Biochemist: Which surface does the binder cover? The target is a GNAT family acetyltransferase from the Sinorhizobium/Ensifer group: MTISIRCSRPADFPRTLDIWRSAVVATHDFLSSEDFAAIEEMVATQYLPQAALWIAVDAADVALGFMGMSEARIDALFVHAEARGGGVGRVLVEHAATLHPVLTVDVNEQNRSGAGYYARLGFETTGRSPVDDDGRPYSLLHLRRT

The starting minibinder has 65 residues: LREEVREAYPSERAYYREQARPFIPIVRRHGLDPQAMADLLTRAFGGVYPFRQLAKAMREVLAEE

Predicted complex (target, then binder):
């Protein structure tokens, strides 16, 4: 499969929401329907419409995944559940690497599958942040790829 | 924090307070506390926007209203 990267357009919004939804449903069976509805509203109304995204597409311009960045930091990386294992995440990260020689991403410490995913893409743990001001155990792992 | 954000806002706190405002009606409508919202968003996103700072900002704004 040939995968290309392009900037998002407003017309991509229905598909980027579907990508996000498919990925979350596949990995978050424990969410109540009420919690999922709240998250989906936040993502659909506040994040995705405003996001400048890199989008991975197939030869027919069908979006397979997307990535949001703040400078060299990856803020979001989602692959459609049906496109998983096809190298979409790697192509997105490799695109980011053409823009920035050093990439970073922060992953919540309890998100072991997320940390493993980035490790397979060449990221290494460089540190962690302490708990927040309220003392909650919500540490972030700082990952870096050179 | 991005360079343009640092120049446009007097502090990271000010930045996150402005980013939090559109989420407040959603949090209220769904009956979520801001920390629960941050936990859910963190689980739903593979990479991490700084949701802890967002939750803190949201608590501050809600306490003032």
């Amino acid at each position: 499969m040939t995968i290309s990267i392009r900037c998002s357009r407003p017309a991509d919004f229905p598909r980027t929401l579907d990508i996000w939804r498919s990925a979350v449903v596949a990995t978050h069976d424990f969410l109540s329907s009420e919690d999922f509805a709240a998250i989906e509203e936040m993502v659909a109304t506040q994040y995705l419409p405003q996001a400048a995204l890199w989008i991975a597409v197939d030869a027919a311009d069908v979006a397979l995944g997307f990535m949001g960045m703040s400078e060299a930091r990856i803020d979001a990386l989602f692959v459609h559940a049906e496109a998983r294992g096809g190298g979409v995440g790697r192509v997105l990260v490799e695109h980011a690497a053409t823009l920035h020689p050093v990439l970073t991403v922060d992953v919540n410490e309890q998100n072991r599958s997320g940390a493993g995913y980035y490790a397979r893409l060449g990221f290494e743990t460089t540190g962690r942040s302490p708990v927040d001001d309220d003392g909650r155990p919500y540490s972030l792992l700082h990952l870096r790829r050179t | 924090l991005r360079e343009e954000v640092r120049e446009a806002y007097p502090s990271e706190r000010a930045y996150y307070r402005e980013q939090a405002r559109p989420f407040i009606p959603i949090v209220r409508r769904h009956g979520l506390d801001p920390q629960a919202m941050a936990d859910l968003l963190t689980r739903a996103f593979g990479g991490v926007y700084p949701f802890r700072q967002l939750a803190k900002a949201m608590r501050e704004v809600l306490a003032e209203e």

Structural biologist: It covers a helical stretch around target I39, E41 and M42, plus nearby strands and loops bearing F78 and Y138. Every structure and effect on binding here is a computational prediction rather than a measurement.

Biochemist: Take binder edits R29E, F45L and K56N. R29 and K56 form salt bridges with target E41 and D133; F45 rests against target V43, Y47, A76 and F78. Is binding unchanged?

Structural biologist: No, predicted binding goes down, with no reliable pose. Lost charge pairing and a smaller hydrophobic side chain could both contribute.

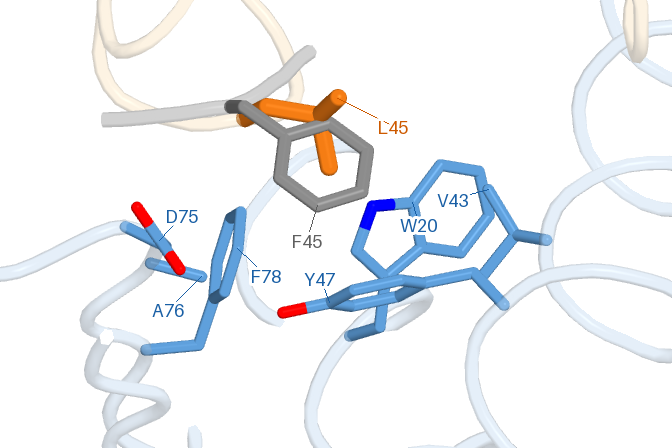
F45L near target V43, Y47 and F78, with the old side chain gray, the new one orange and target residues blue. Dashes in these pictures mark polar contacts in a single prediction; the description keeps to bonds found in a majority of the models.

Biochemist: Do D39E, T42A and A44I help or hurt? D39 grazes target Y138, T42 hydrogen-bonds to it and touches N108, and A44 meets target W20.

Structural biologist: Neither, in the model. I44 reaches target W20, V24, H28, L31 and I39, and E39 leans on Y138, perhaps offsetting the lost hydrogen bond. The start remains the running best.

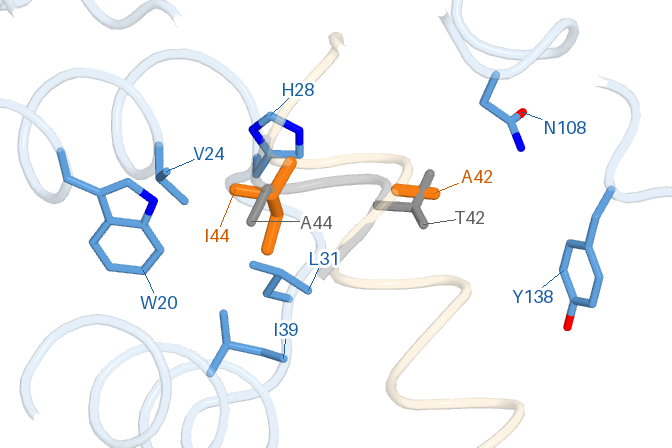
A44I and T42A with target W20, V24, N108 and Y138.

Biochemist: I26 touches target E41 and M42, while binder A38 and T42 adjoin target Y138. Do I26A, A38I and T42F improve recognition?

Structural biologist: No, predicted recognition worsens, and placement is uncertain. The variant may remove packing on helix 2 while crowding helix 3.

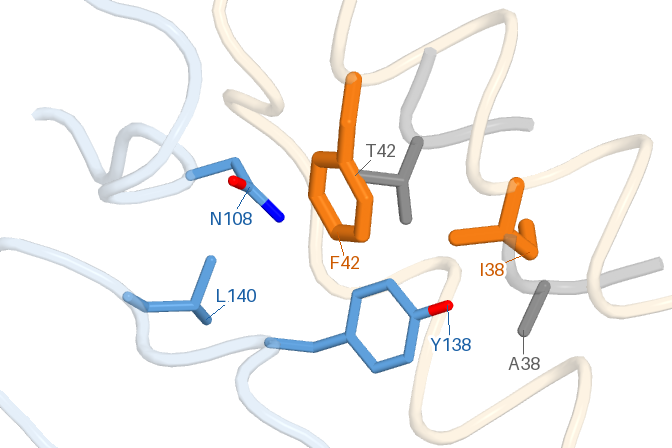
T42F and A38I beside target N108, Y138 and L140.

Biochemist: R52, on helix 4, lies against target Y138. Is R52M a gain or a loss?

Structural biologist: A predicted gain, making this the running best. M52 keeps that contact, so the contacts don't explain it. Possibly an uncharged side chain is easier to bury there.

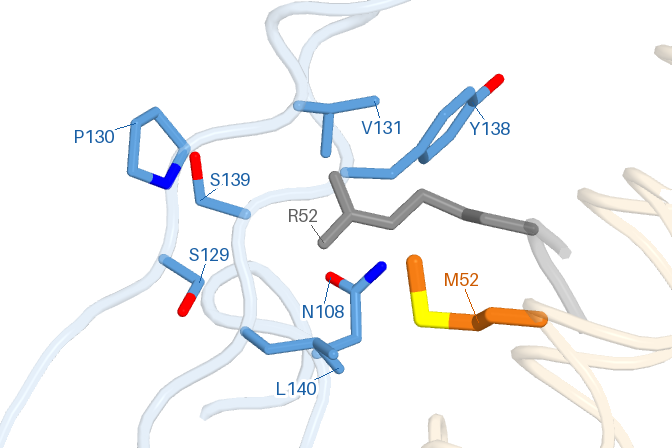
R52M near target V131, Y138 and L140.

Biochemist: Now I26 touches target E41, M42 and Q46, R43 meets target F30, and V48 grazes target D106. Do I26S, R43L and V48R hurt?

Structural biologist: Yes, predicted binding falls sharply, without a dependable pose. Making two hydrophobic positions polar may be responsible, though R43L could contribute.

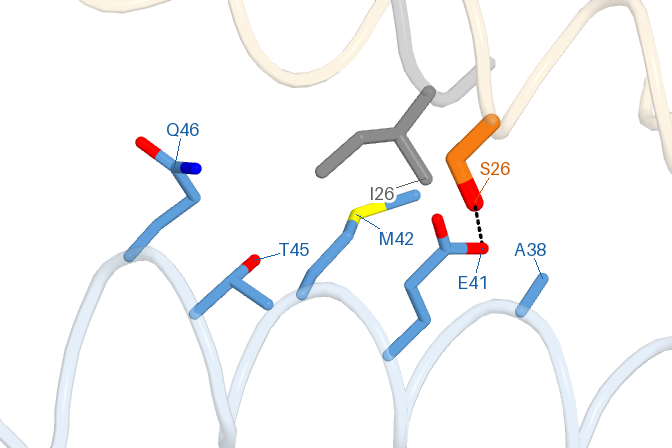
I26S facing target E41, M42 and Q46.

Biochemist: Do E4R, F45V and G47H leave binding unchanged? E4 has no steady partner, F45 occupies its hydrophobic patch, and G47 skims target D106.

Structural biologist: No, computed binding goes down. H47 reaches target V107 and Y118, but V45 only brushes W20 and F78, and binder R59 nears the like-charged target R136. Valine probably underfills the patch.

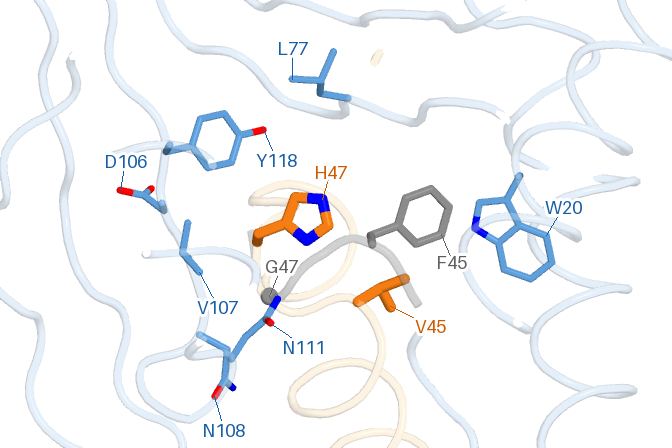
G47H and F45V with target W20, V107 and Y118.

Biochemist: On helix 3, Q35 contacts target R136, R43 contacts target F30, and A44 lightly touches target W20, V24, I39 and F78. Do Q35Y, R43M and A44E help or hurt?

Structural biologist: They hurt badly in the prediction, leaving the pose unresolved. Putting glutamate among hydrophobic residues is one plausible cause.

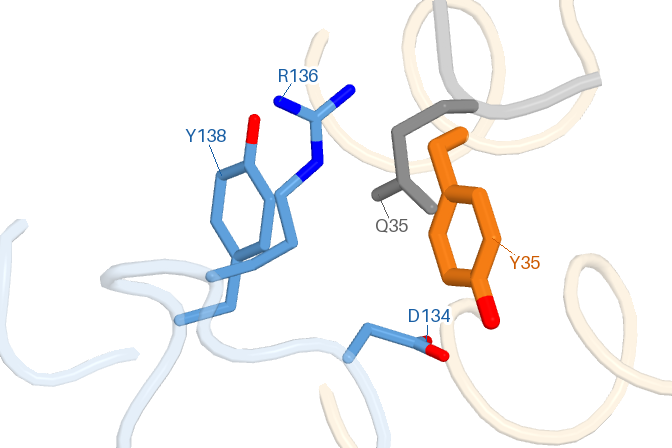
Q35Y overlaid on the earlier pose, near target D134, R136 and Y138.

Biochemist: Do I26F, Q35Y and V48K improve recognition? The original residues sit by target M42, R136 and D106, respectively.

Structural biologist: No, modelled recognition is far worse, with no trustworthy placement. The added rings may not fit, but their effects can't be separated from the lysine's.

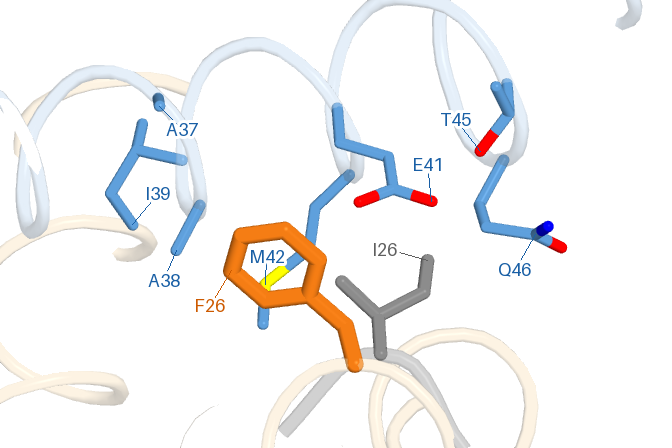
I26F overlaid on the earlier pose, near target E41, M42 and Q46.

Biochemist: E4 lacks a steady contact, L40 lies against target D35 and I39, and K56 pairs with target D133. Are E4Q, L40E and K56E a gain or a loss?

Structural biologist: A large predicted loss. No clear pose emerges, but both new glutamates would face aspartates, suggesting repulsion.

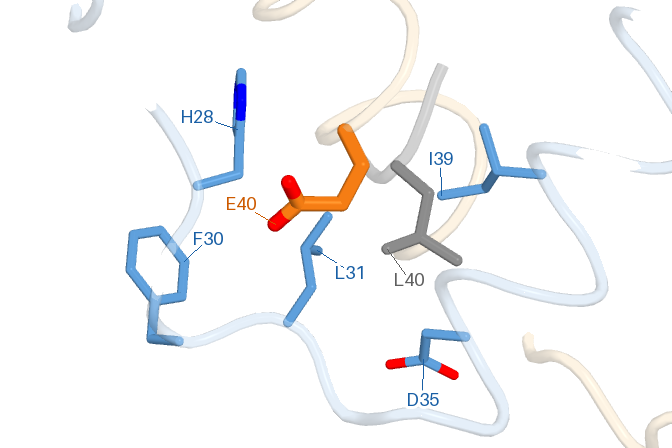
L40E beside target L31, D35 and I39.

Biochemist: Does I26M alone hurt, given isoleucine's contacts with target E41, M42 and Q46?

Structural biologist: Yes, predicted binding drops steeply and the pose becomes uncertain. Methionine is also hydrophobic, so shape or flexibility probably matters here.

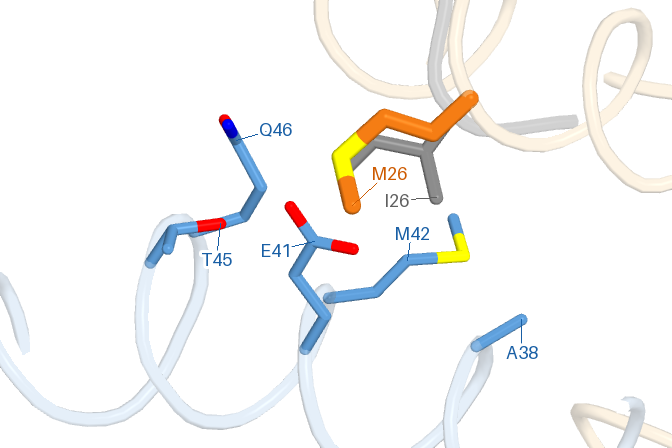
I26M facing target E41, M42 and Q46.

Biochemist: R43 rests on target F30. Does R43E leave binding unchanged?

Structural biologist: No, predicted binding goes down. E43 keeps that contact, while binder I26 loses target Q46. Extra negative charge may suit this rather acidic surface poorly.

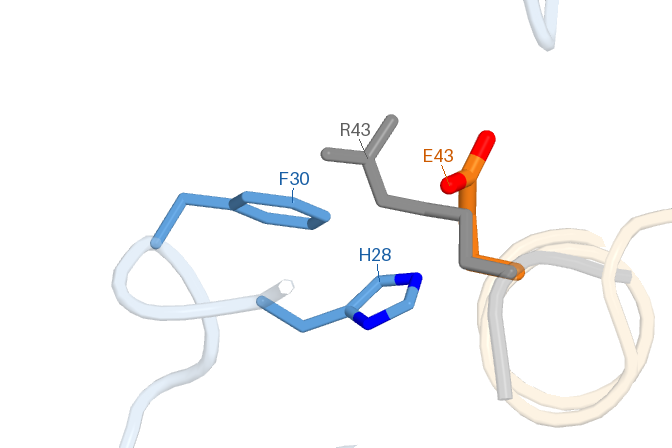
R43E beside target H28 and F30.

Biochemist: H30 touches target A37 and A38 and hydrogen-bonds to E41; Q35 meets target R136; A44 grazes the patch around target W20. Do H30R, Q35H and A44I help or hurt?

Structural biologist: They hurt greatly in the model, with no settled pose. A44I is tolerated in an earlier combination, which tentatively points to the other edits.

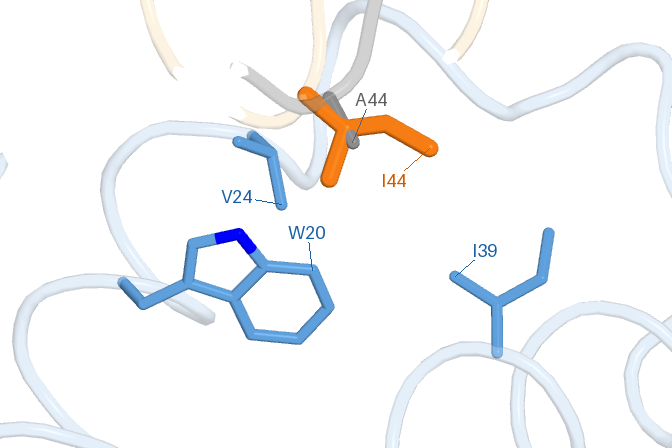
A44I near target W20, V24 and I39.

Biochemist: Do L40H, F45M and V48Y improve recognition? L40 contacts target D35 and I39, F45 the patch including target Y47 and F78, and V48 just reaches target D106.

Structural biologist: No, computed recognition worsens. H40 contacts target H28, L31 and I39, but M45 retains only F78, and Y48 merely skims D75 and D106. Lost aromatic packing may outweigh the additions.

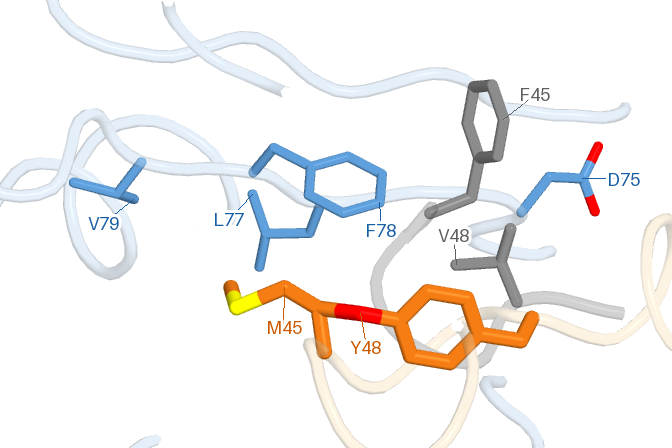
F45M and V48Y near target D75 and F78, with the old binder overlaid on the new pose.

Biochemist: D39 leans on target Y138 in the running best. Is D39S a gain or a loss?

Structural biologist: A predicted loss. Serine scarcely reaches target N108 and Y138, and the pose shifts, separating binder Q35 from target R136 and binder F45 from target F78. Aspartate may help position helix 3.

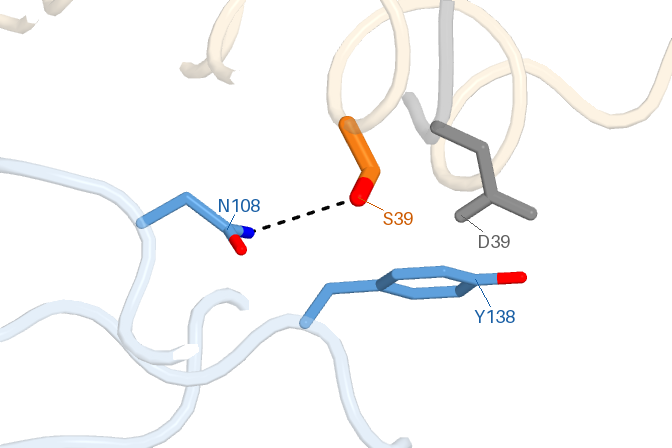
D39S beside target N108 and Y138.

Biochemist: Does H30F hurt? The histidine lies over target A37 and A38 and hydrogen-bonds to E41.

Structural biologist: No, predicted binding is essentially unchanged. Phenylalanine covers both alanines without the hydrogen bond, suggesting ring packing suffices. The running best keeps histidine.

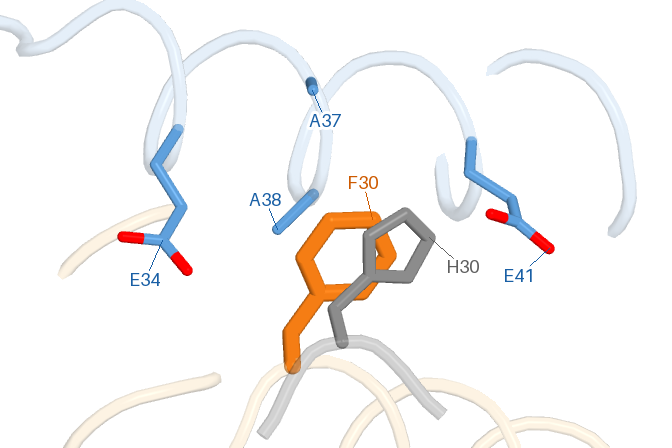
H30F against target A37, A38 and E41.

Biochemist: E7 and Y16 have no steady target contacts, and P22, in helix 2, touches target Q46. Do E7R, Y16F and P22R leave binding unchanged?

Structural biologist: No, predicted binding goes up greatly, and all three join the running best. R22 still touches target Q46, while R7 and F16 lack steady partners. The pose shifts: binder R2 gains target P49, Q50 and A52, while binder I26 leaves target M42 and Q46. Replacing a helical proline or adding positive charge might help, but no edit is isolated.

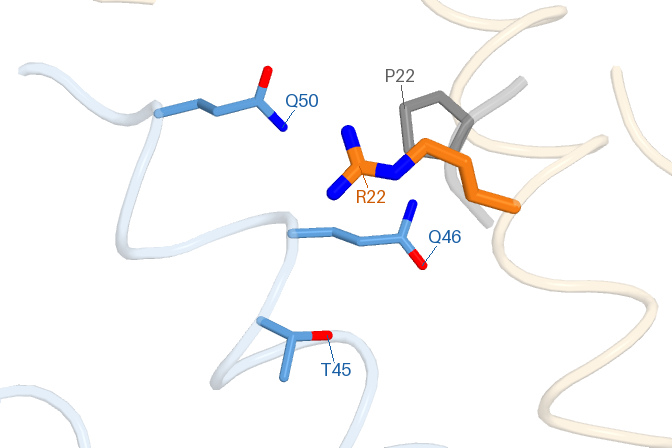
P22R near target T45, Q46 and Q50.

Biochemist: I26 now touches only target E41. Does I26L help or hurt?

Structural biologist: Neither, by prediction, so isoleucine stays. Leucine contacts target A38 and E41; another branched side chain apparently fits this pose.

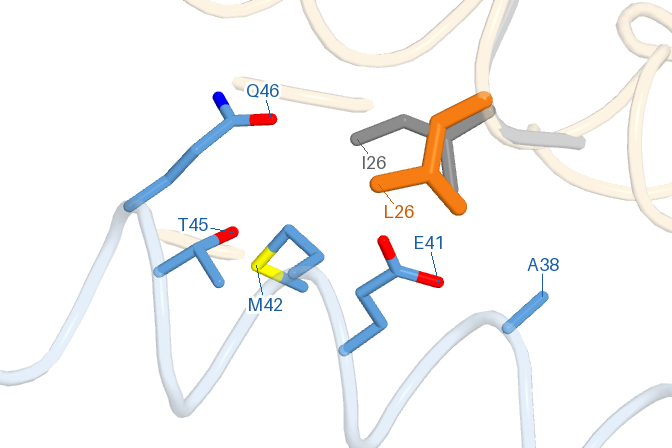
I26L facing target A38, E41 and M42.

Biochemist: Which design is best overall?

Structural biologist: The one carrying E7R, Y16F, P22R and R52M, predicted to bind far better than the start, with a confidently modelled interface: LREEVRRAYPSERAYFREQARRFIPIVRRHGLDPQAMADLLTRAFGGVYPFMQLAKAMREVLAEE

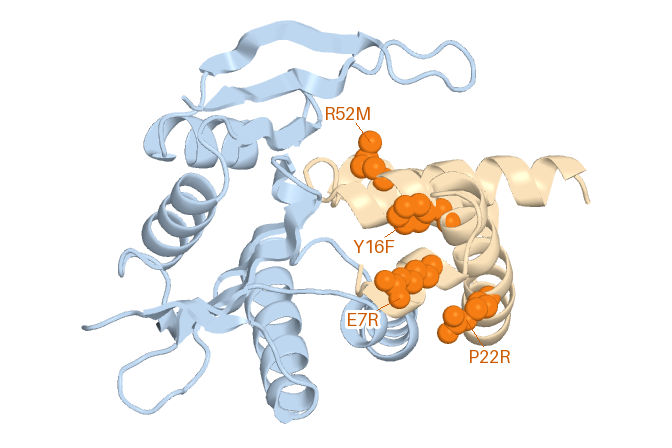
The final complex, with the target pale blue, the binder pale orange and side chains differing from the start as orange spheres.

Biochemist: What does this target want from a binder?

Structural biologist: The predictions favor a hydrophobic center with polar edges. In the final pose, binder F45 sits against target W20, V24, H28 and I39, and binder F51 against target M42, V43 and Y47. Binder F23, M37, L40, L41 and L54 extend that packing, and methionine at 52, favored over arginine, meets target L140. At the edges, binder R29 pairs with target E41, while binder R2, Y15 and Q19 hydrogen-bond around target Q50.

They also favor keeping a branched hydrophobic residue at binder position 26, a ring at 30, an acidic residue at 39, and R7, F16 and R22 together. Avoid I26M, D39S and R43E, each unfavorable alone. Replacing F45 or putting glutamate at 40, 44 or 56 also looks risky, though that evidence comes only from combined edits.